Refining a minibinder against a Chlamydiota thymidylate kinase

The target is thymidylate kinase from Chlamydiota, the enzyme that phosphorylates dTMP to dTDP. The site is formed by several helices and their adjoining loops, and it mixes charged side chains with leucines and aromatic rings.

Target sequence: MISSSQRRRLKQQLGSKKRSKKRFKLTQDPSKPSNRRGLFITFEGGEGAGKTTLIEQIVKSLTESGHRVLTTREPGGTSLGEHIRTILLQHKEPISPYAELSLFLASRAQHILEVIGPALNEGKVVLCDRFNDSSIAYQGAARSLGMDKVSQFCDFVSQGYTPNLTLYLDLDPEVGLSRAAKARVQDRIESETVQFHRKIREAYIEIHKKDQKRFKLVDATLAPEQVFKEAMTHIKTLF

The starting binder has 73 residues: MITEEEAKERGKKYGKGEGNSLEAVRLLKELIKNGEYEKADLYLRYAKESAKDEGQIYKVLYIRSIARKMKKQ

The binder's second helix lies against the target around Glu190. A loop at binder positions 51 to 53 approaches target Arg73 and Arg130, then leads into the fourth helix, which runs past target Phe104, Tyr138 and Phe196. All structures, and all verdicts on whether binding rises, falls or holds, come from computation rather than measurement. Each round makes substitutions in the current lead, the best binder so far, and is compared with it.

1. Asn20→Lys, Leu22→Trp, Glu54→Asp and Arg64→His together score far below the starting design and are dropped. The variant cannot be placed on the target with confidence. In the starting complex, binder Glu54 forms a salt bridge with target Arg108 and a hydrogen bond with Ser135. The shorter aspartate may not reach them, though any of these substitutions could be responsible.

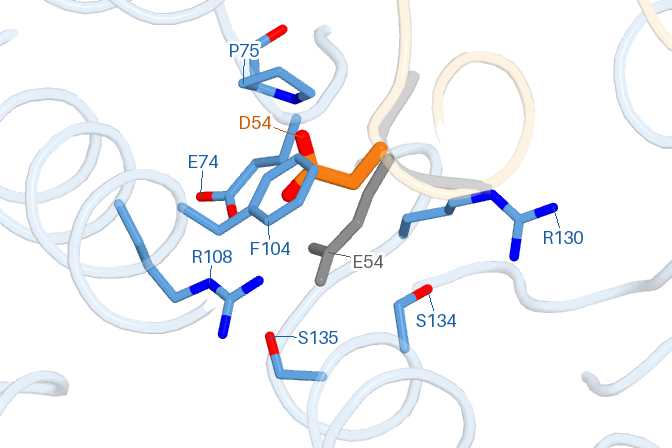
Glu54→Asp, laid onto the earlier pose near Phe104, Arg108 and Ser135, with the old side chain gray, the new one orange and target residues blue. Dashes in these pictures mark polar contacts in a single prediction; the text follows the consensus of the predictions, so the two can differ.

2. Gly19→Tyr, Lys48→Phe, Gly55→Tyr and Arg64→Thr are predicted to diminish binding, so the starting design remains the current lead. Binder Tyr55, in the fourth helix, fills space against target Gly46, Glu47, Arg130 and Tyr138. However, Thr64 gives up the arginine's hydrogen bonds to the target backbone, and binder Gly17 loses its bond to target Gly48. The added bulk may unsettle the fit.

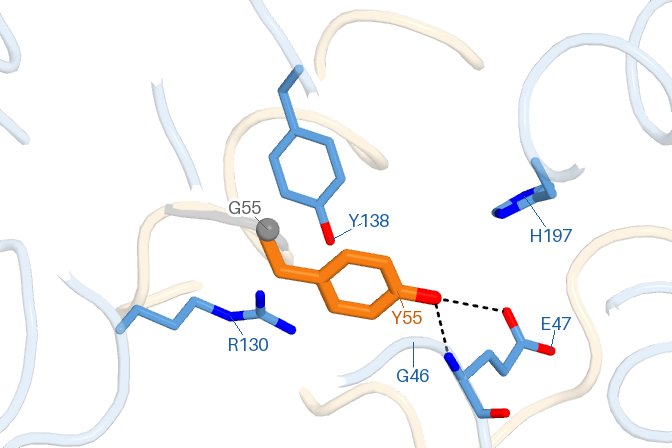
Gly55→Tyr beside target Gly46, Glu47, Arg130 and Tyr138.

3. With Lys33→Arg and Lys59→Arg, the binder scores about level with the current lead, and neither is kept. Both preserve a positive charge. Binder Arg33 only grazes target Asp187, while Arg59, in the fourth helix, loses the lysine's salt bridge to target Glu47 and just brushes His197.

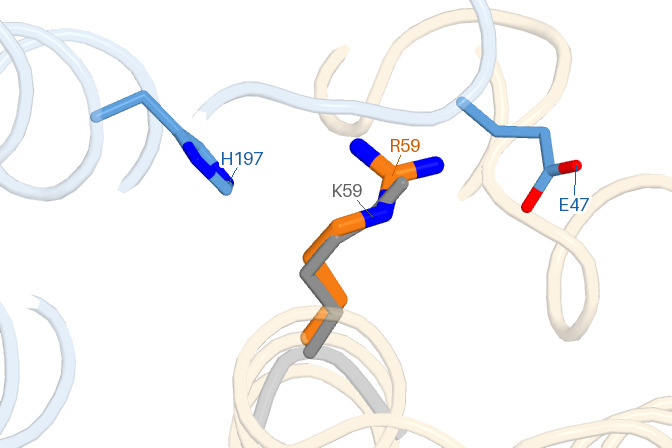
Lys59→Arg near target Glu47 and His197.

4. Asp53→Thr with Lys59→Arg is predicted to boost binding, and the pair enters the current lead. The binder's loop aspartate forms salt bridges with target Lys51 and Arg130 but also sits near the acidic Asp129. Threonine gives up those bridges and rests against target Arg73, while Arg59 has no persistent partner. Relief of charge repulsion is a plausible explanation, although this round does not separate the substitutions.

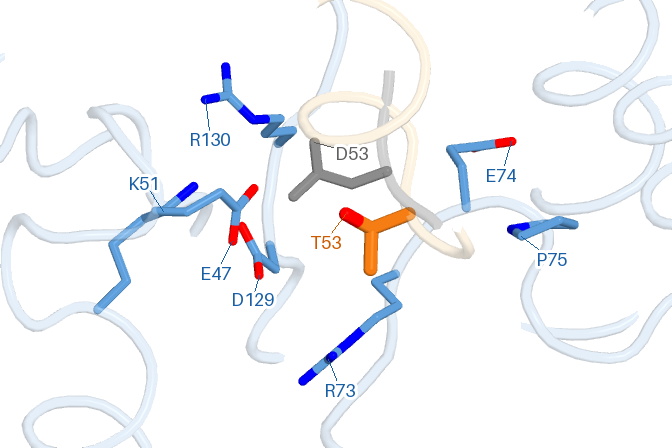
Asp53→Thr among target Lys51, Arg73, Asp129 and Arg130.

5. Tyr58→Trp, Tyr62→Phe, Ile66→Met and Gln73→Glu leave predicted binding essentially unchanged and are not adopted. Binder Trp58 spreads onto target Glu100 and Arg143 but loses the hydrogen bond to Gln139. Phe62 stays against target Thr193 and Phe196 without the tyrosine's hydrogen bonds, and Met66 keeps touching Ile189. Gains and losses along the fourth helix may cancel.

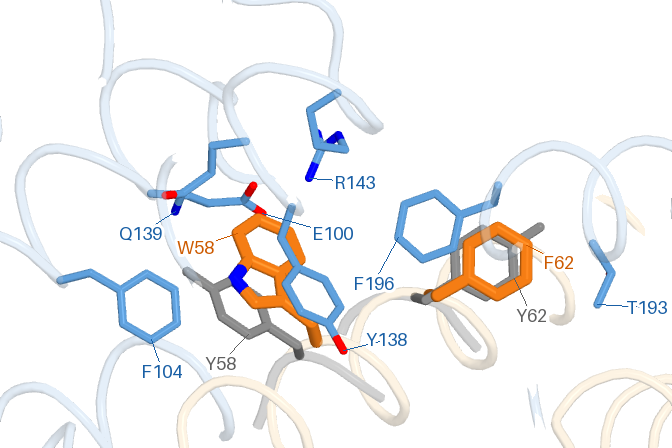
Tyr58→Trp and Tyr62→Phe with target Phe104, Tyr138, Gln139, Thr193 and Phe196.

6. Ile66→Met alone scores above the current lead and is carried forward. Both side chains lie against target Ile189, and elsewhere binder Arg59 settles onto target Glu47. The contacts say little about the gain, but unbranched, flexible methionine suits a helix and may adapt better to this hydrophobic spot.

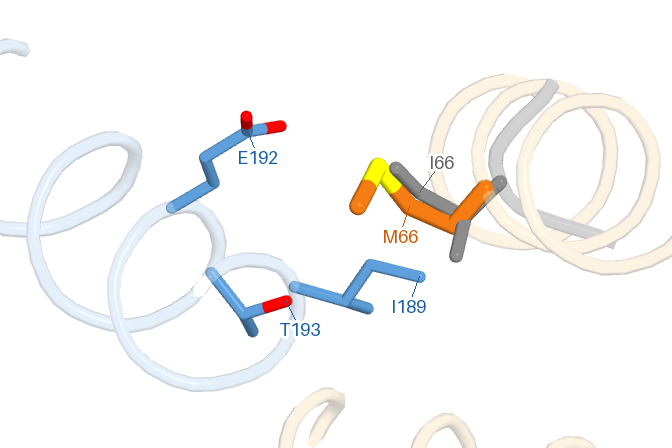
Ile66→Met near target Ile189, Glu192 and Thr193.

7. Lys29→Gln, Lys52→Leu, Glu54→Ile and Leu61→Lys are predicted to diminish binding sharply and are discarded. No reliable binding position emerges. The set removes the charges that pair binder Lys29 with target Asp187 and Glu190, and binder Glu54 with target Arg108. It also puts a charge where Leu61 meets target Leu88 and Phe104. Any of these could be costly.

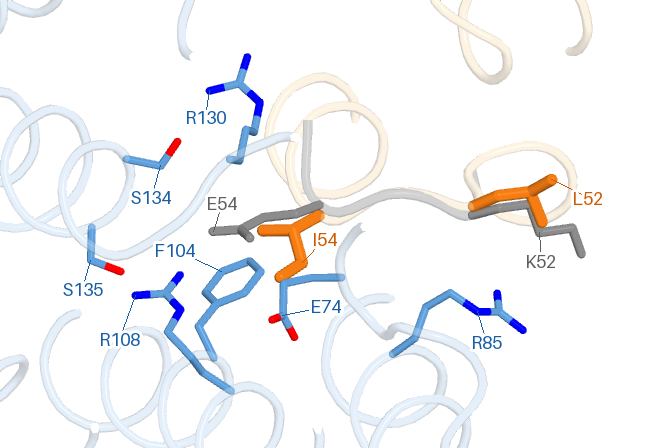
Glu54→Ile and Lys52→Leu, laid onto the earlier pose near target Arg85, Phe104 and Arg108.

8. Arg59→Lys scores below the current lead, so arginine stays. Lysine loses the contact with target Glu47 and only skims His197. Since the charge is the same, arginine's longer reach and flat guanidinium group may be what helps, at least in this background, given that it brought no gain in round 3.

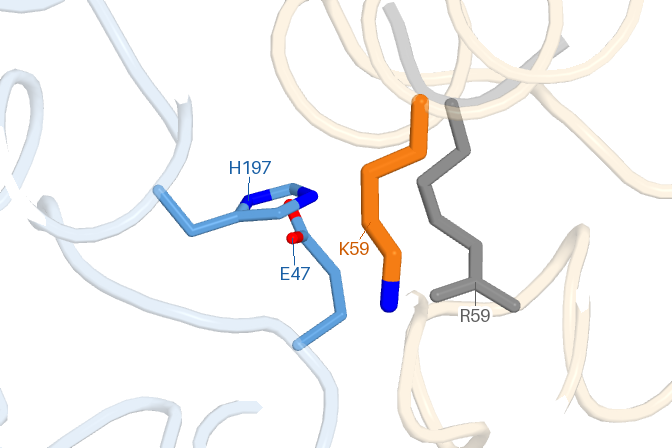
Arg59→Lys near target Glu47 and His197.

9. Leu22→Gln with Met66→Ile falls far below the current lead and is set aside. In the second helix, binder Leu22 touches target Leu177, Glu190 and Thr193, whereas glutamine retains only Glu190. Ile66 slips off target Ile189. Undoing round 6 presumably explains part of the drop, and a polar side chain on the greasy patch at Leu177 may add to it.

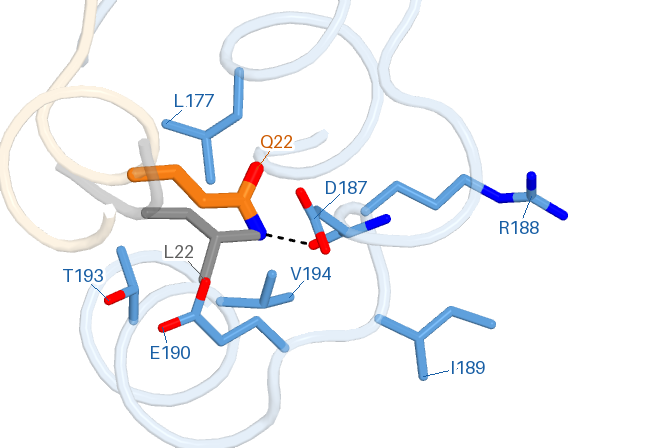
Leu22→Gln near target Leu177, Glu190 and Thr193.

10. For Lys52→Tyr, the prediction is greatly diminished binding, and lysine is retained. This binder loop lysine sits near the like charge of target Arg85, while tyrosine lies against both Arg73 and Arg85, which looks favorable on paper. Binder Ile57 does lose its contact with Arg85, so the ring may disturb its neighbors, but the contacts do not account for so large a drop.

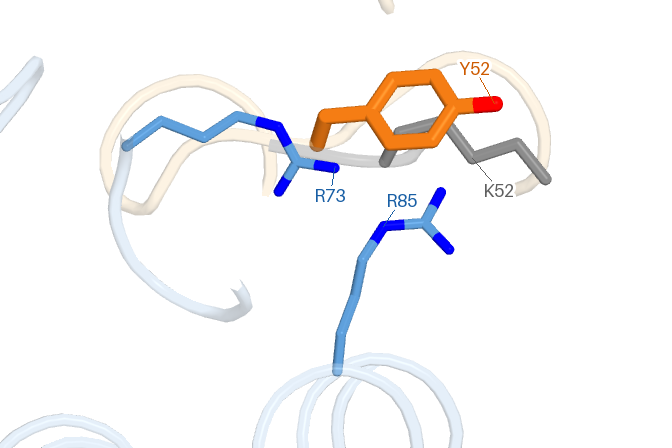
Lys52→Tyr beside target Arg73 and Arg85.

11. Thr53→Asp scores well below the current lead, a large loss, and threonine stays. Aspartate recovers its salt bridges to target Lys51 and Arg130 but lies close to both Glu47 and Asp129. This single reversal shows that position 53 matters in its own right, and suggests that repulsion from the target's acids outweighs the bridges.

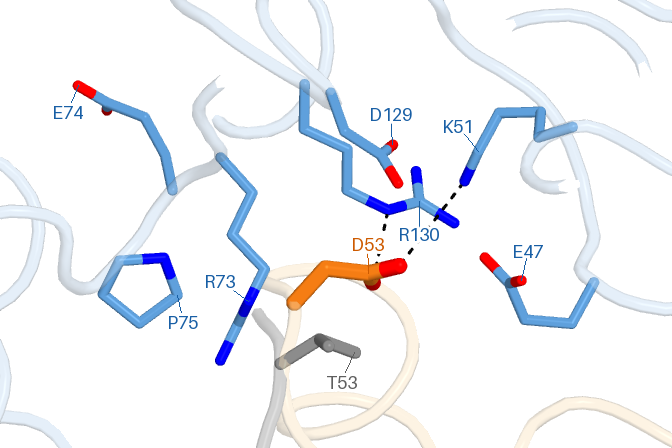
Thr53→Asp among target Glu47, Lys51, Asp129 and Arg130.

12. Tyr62→Val, Arg64→Tyr, Arg68→Gln and Gln73→Ile are predicted to diminish binding greatly, and none is kept. Binder Val62 still touches target Phe196 but loses Thr193. The bonds from binder Arg64 to the backbone of target Leu88 and Leu89 disappear, as does the bond from Arg68 to the backbone of Lys92. The fourth helix thus lets go in several places, and no single cause can be assigned.

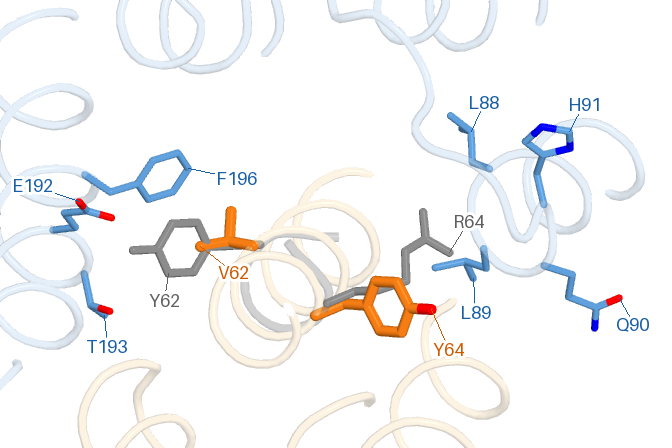
Tyr62→Val and Arg64→Tyr with target Leu88, Leu89, Thr193 and Phe196.

13. Glu54→Tyr and Arg68→Glu together score far below the current lead and are dropped. Binder Tyr54 gains hydrogen bonds to target Ser135 and Gln139 but cannot form the salt bridge with Arg108. Glu68 loses the arginine's hold on target Lys92 and Pro94. Either loss could dominate, though every replacement tried for Glu54 has come in a set with a large predicted drop.

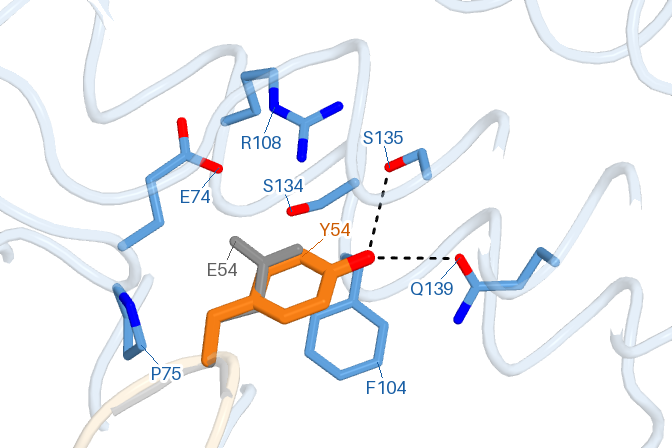
Glu54→Tyr near target Arg108, Ser135 and Gln139.

14. Arg59→Met is predicted to diminish binding, and arginine again stays. Methionine leaves target Glu47 for His197. Taken with round 8, this suggests that neither a long neutral chain nor a positive charge alone replaces arginine's fit against Glu47.

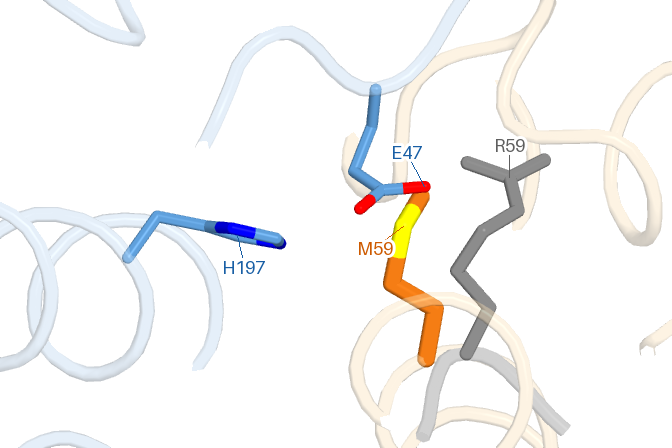
Arg59→Met near target Glu47 and His197.

15. Leu22→Phe, Lys48→Ala, Leu61→Phe and Tyr62→Phe score on a par with the current lead, which is retained. Binder Phe22 keeps the leucine's partners and adds target Val185 and Val194, while Phe61 meets the same residues as Leu61. Phe62 again keeps its packing without the hydrogen bonds. These positions appear to tolerate phenylalanine, with no net benefit as a set.

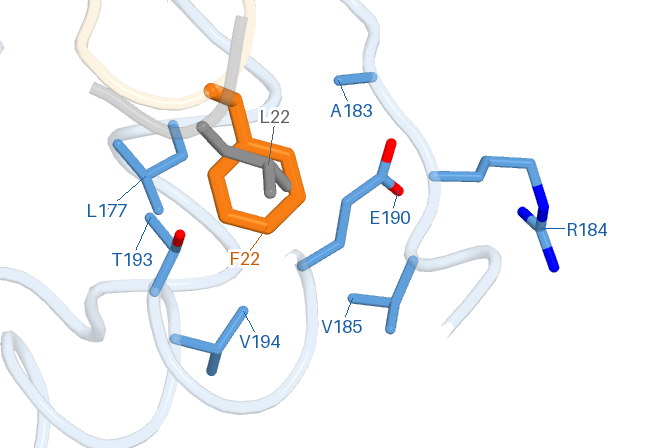
Leu22→Phe among target Leu177, Val185, Thr193 and Val194.

16. With Val60→Ala and Tyr62→His, the binder scores below the current lead, and both are discarded. Ala60 no longer reaches target Leu89. His62 still lies against target Thr193 and Phe196 but loses the bond to the Thr193 backbone. Because phenylalanine seems to manage without that bond, reduced hydrophobic contact at one or both positions is the likelier cause.

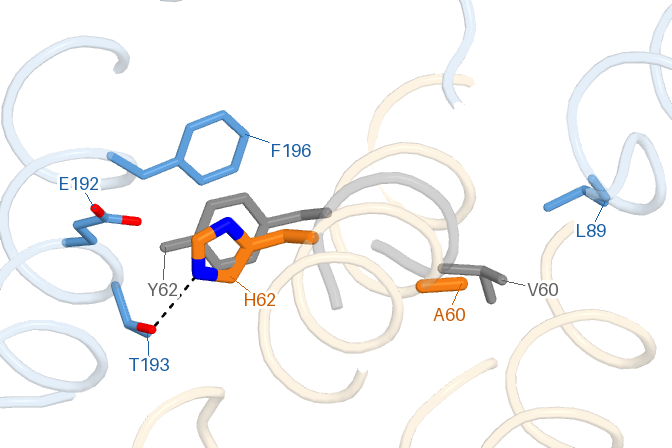
Tyr62→His and Val60→Ala with target Leu89, Thr193 and Phe196.

17. Ile2→Val, Asn20→Ser, Arg64→Gln and Met70→Ile are predicted to boost binding, and all enter the current lead. Binder Val2 makes no lasting contact, Ser20 leaves target Leu177, and Gln64 gives up the arginine's backbone hydrogen bonds. Ile70 stays on target Ile189, and binder Lys29 gains a hydrogen bond to target Gln186. These contacts do not clearly explain the gain, but they suggest that Arg64 is dispensable.

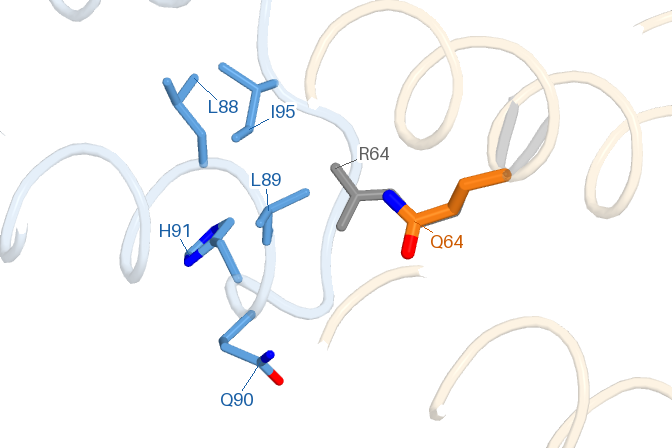
Arg64→Gln near target Leu88, Leu89 and His91.

The round 17 design is the best overall and scores far above the start, with a confidently modelled interface. It carries Ile2→Val, Asn20→Ser, Asp53→Thr, Lys59→Arg, Arg64→Gln, Ile66→Met and Met70→Ile.

Final sequence: MVTEEEAKERGKKYGKGEGSSLEAVRLLKELIKNGEYEKADLYLRYAKESAKTEGQIYRVLYIQSMARKIKKQ

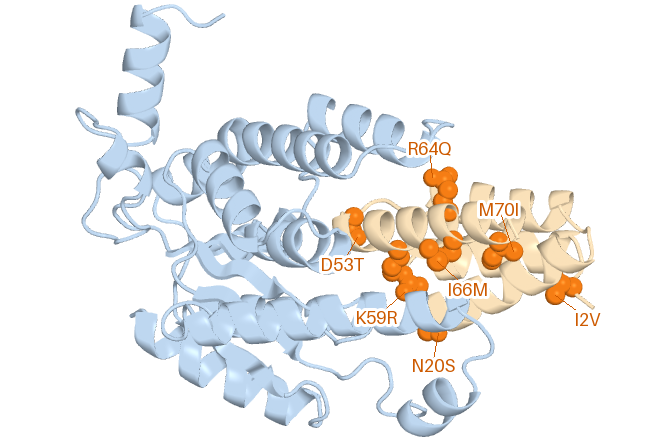
The whole final complex, with the target pale blue, the binder pale orange and side chains that differ from the start as orange spheres.

For this target, the predictions favor a fourth helix with a hydrophobic face: binder Ile57, Val60 and Leu61 against target Leu88, Leu89 and Phe104, and large aromatics at 58 and 62 against target Tyr138 and Phe196. In the second helix, they favor leucine or phenylalanine at 22, with binder Arg26 and Lys29 facing the target's acidic Asp187 and Glu190. Binder Glu54 paired with target Arg108, and binder Arg68 bonded to the backbone of target Lys92, also look worth keeping. None of these positions was tested alone.

The single substitutions give firmer guidance. They favor neutral threonine at binder position 53, arginine at 59 beside target Glu47, and methionine over isoleucine at 66, although Met66 shows no steady contact in the final model. They argue against aspartate at 53, despite its salt bridges, and against tyrosine at 52, despite its extra packing.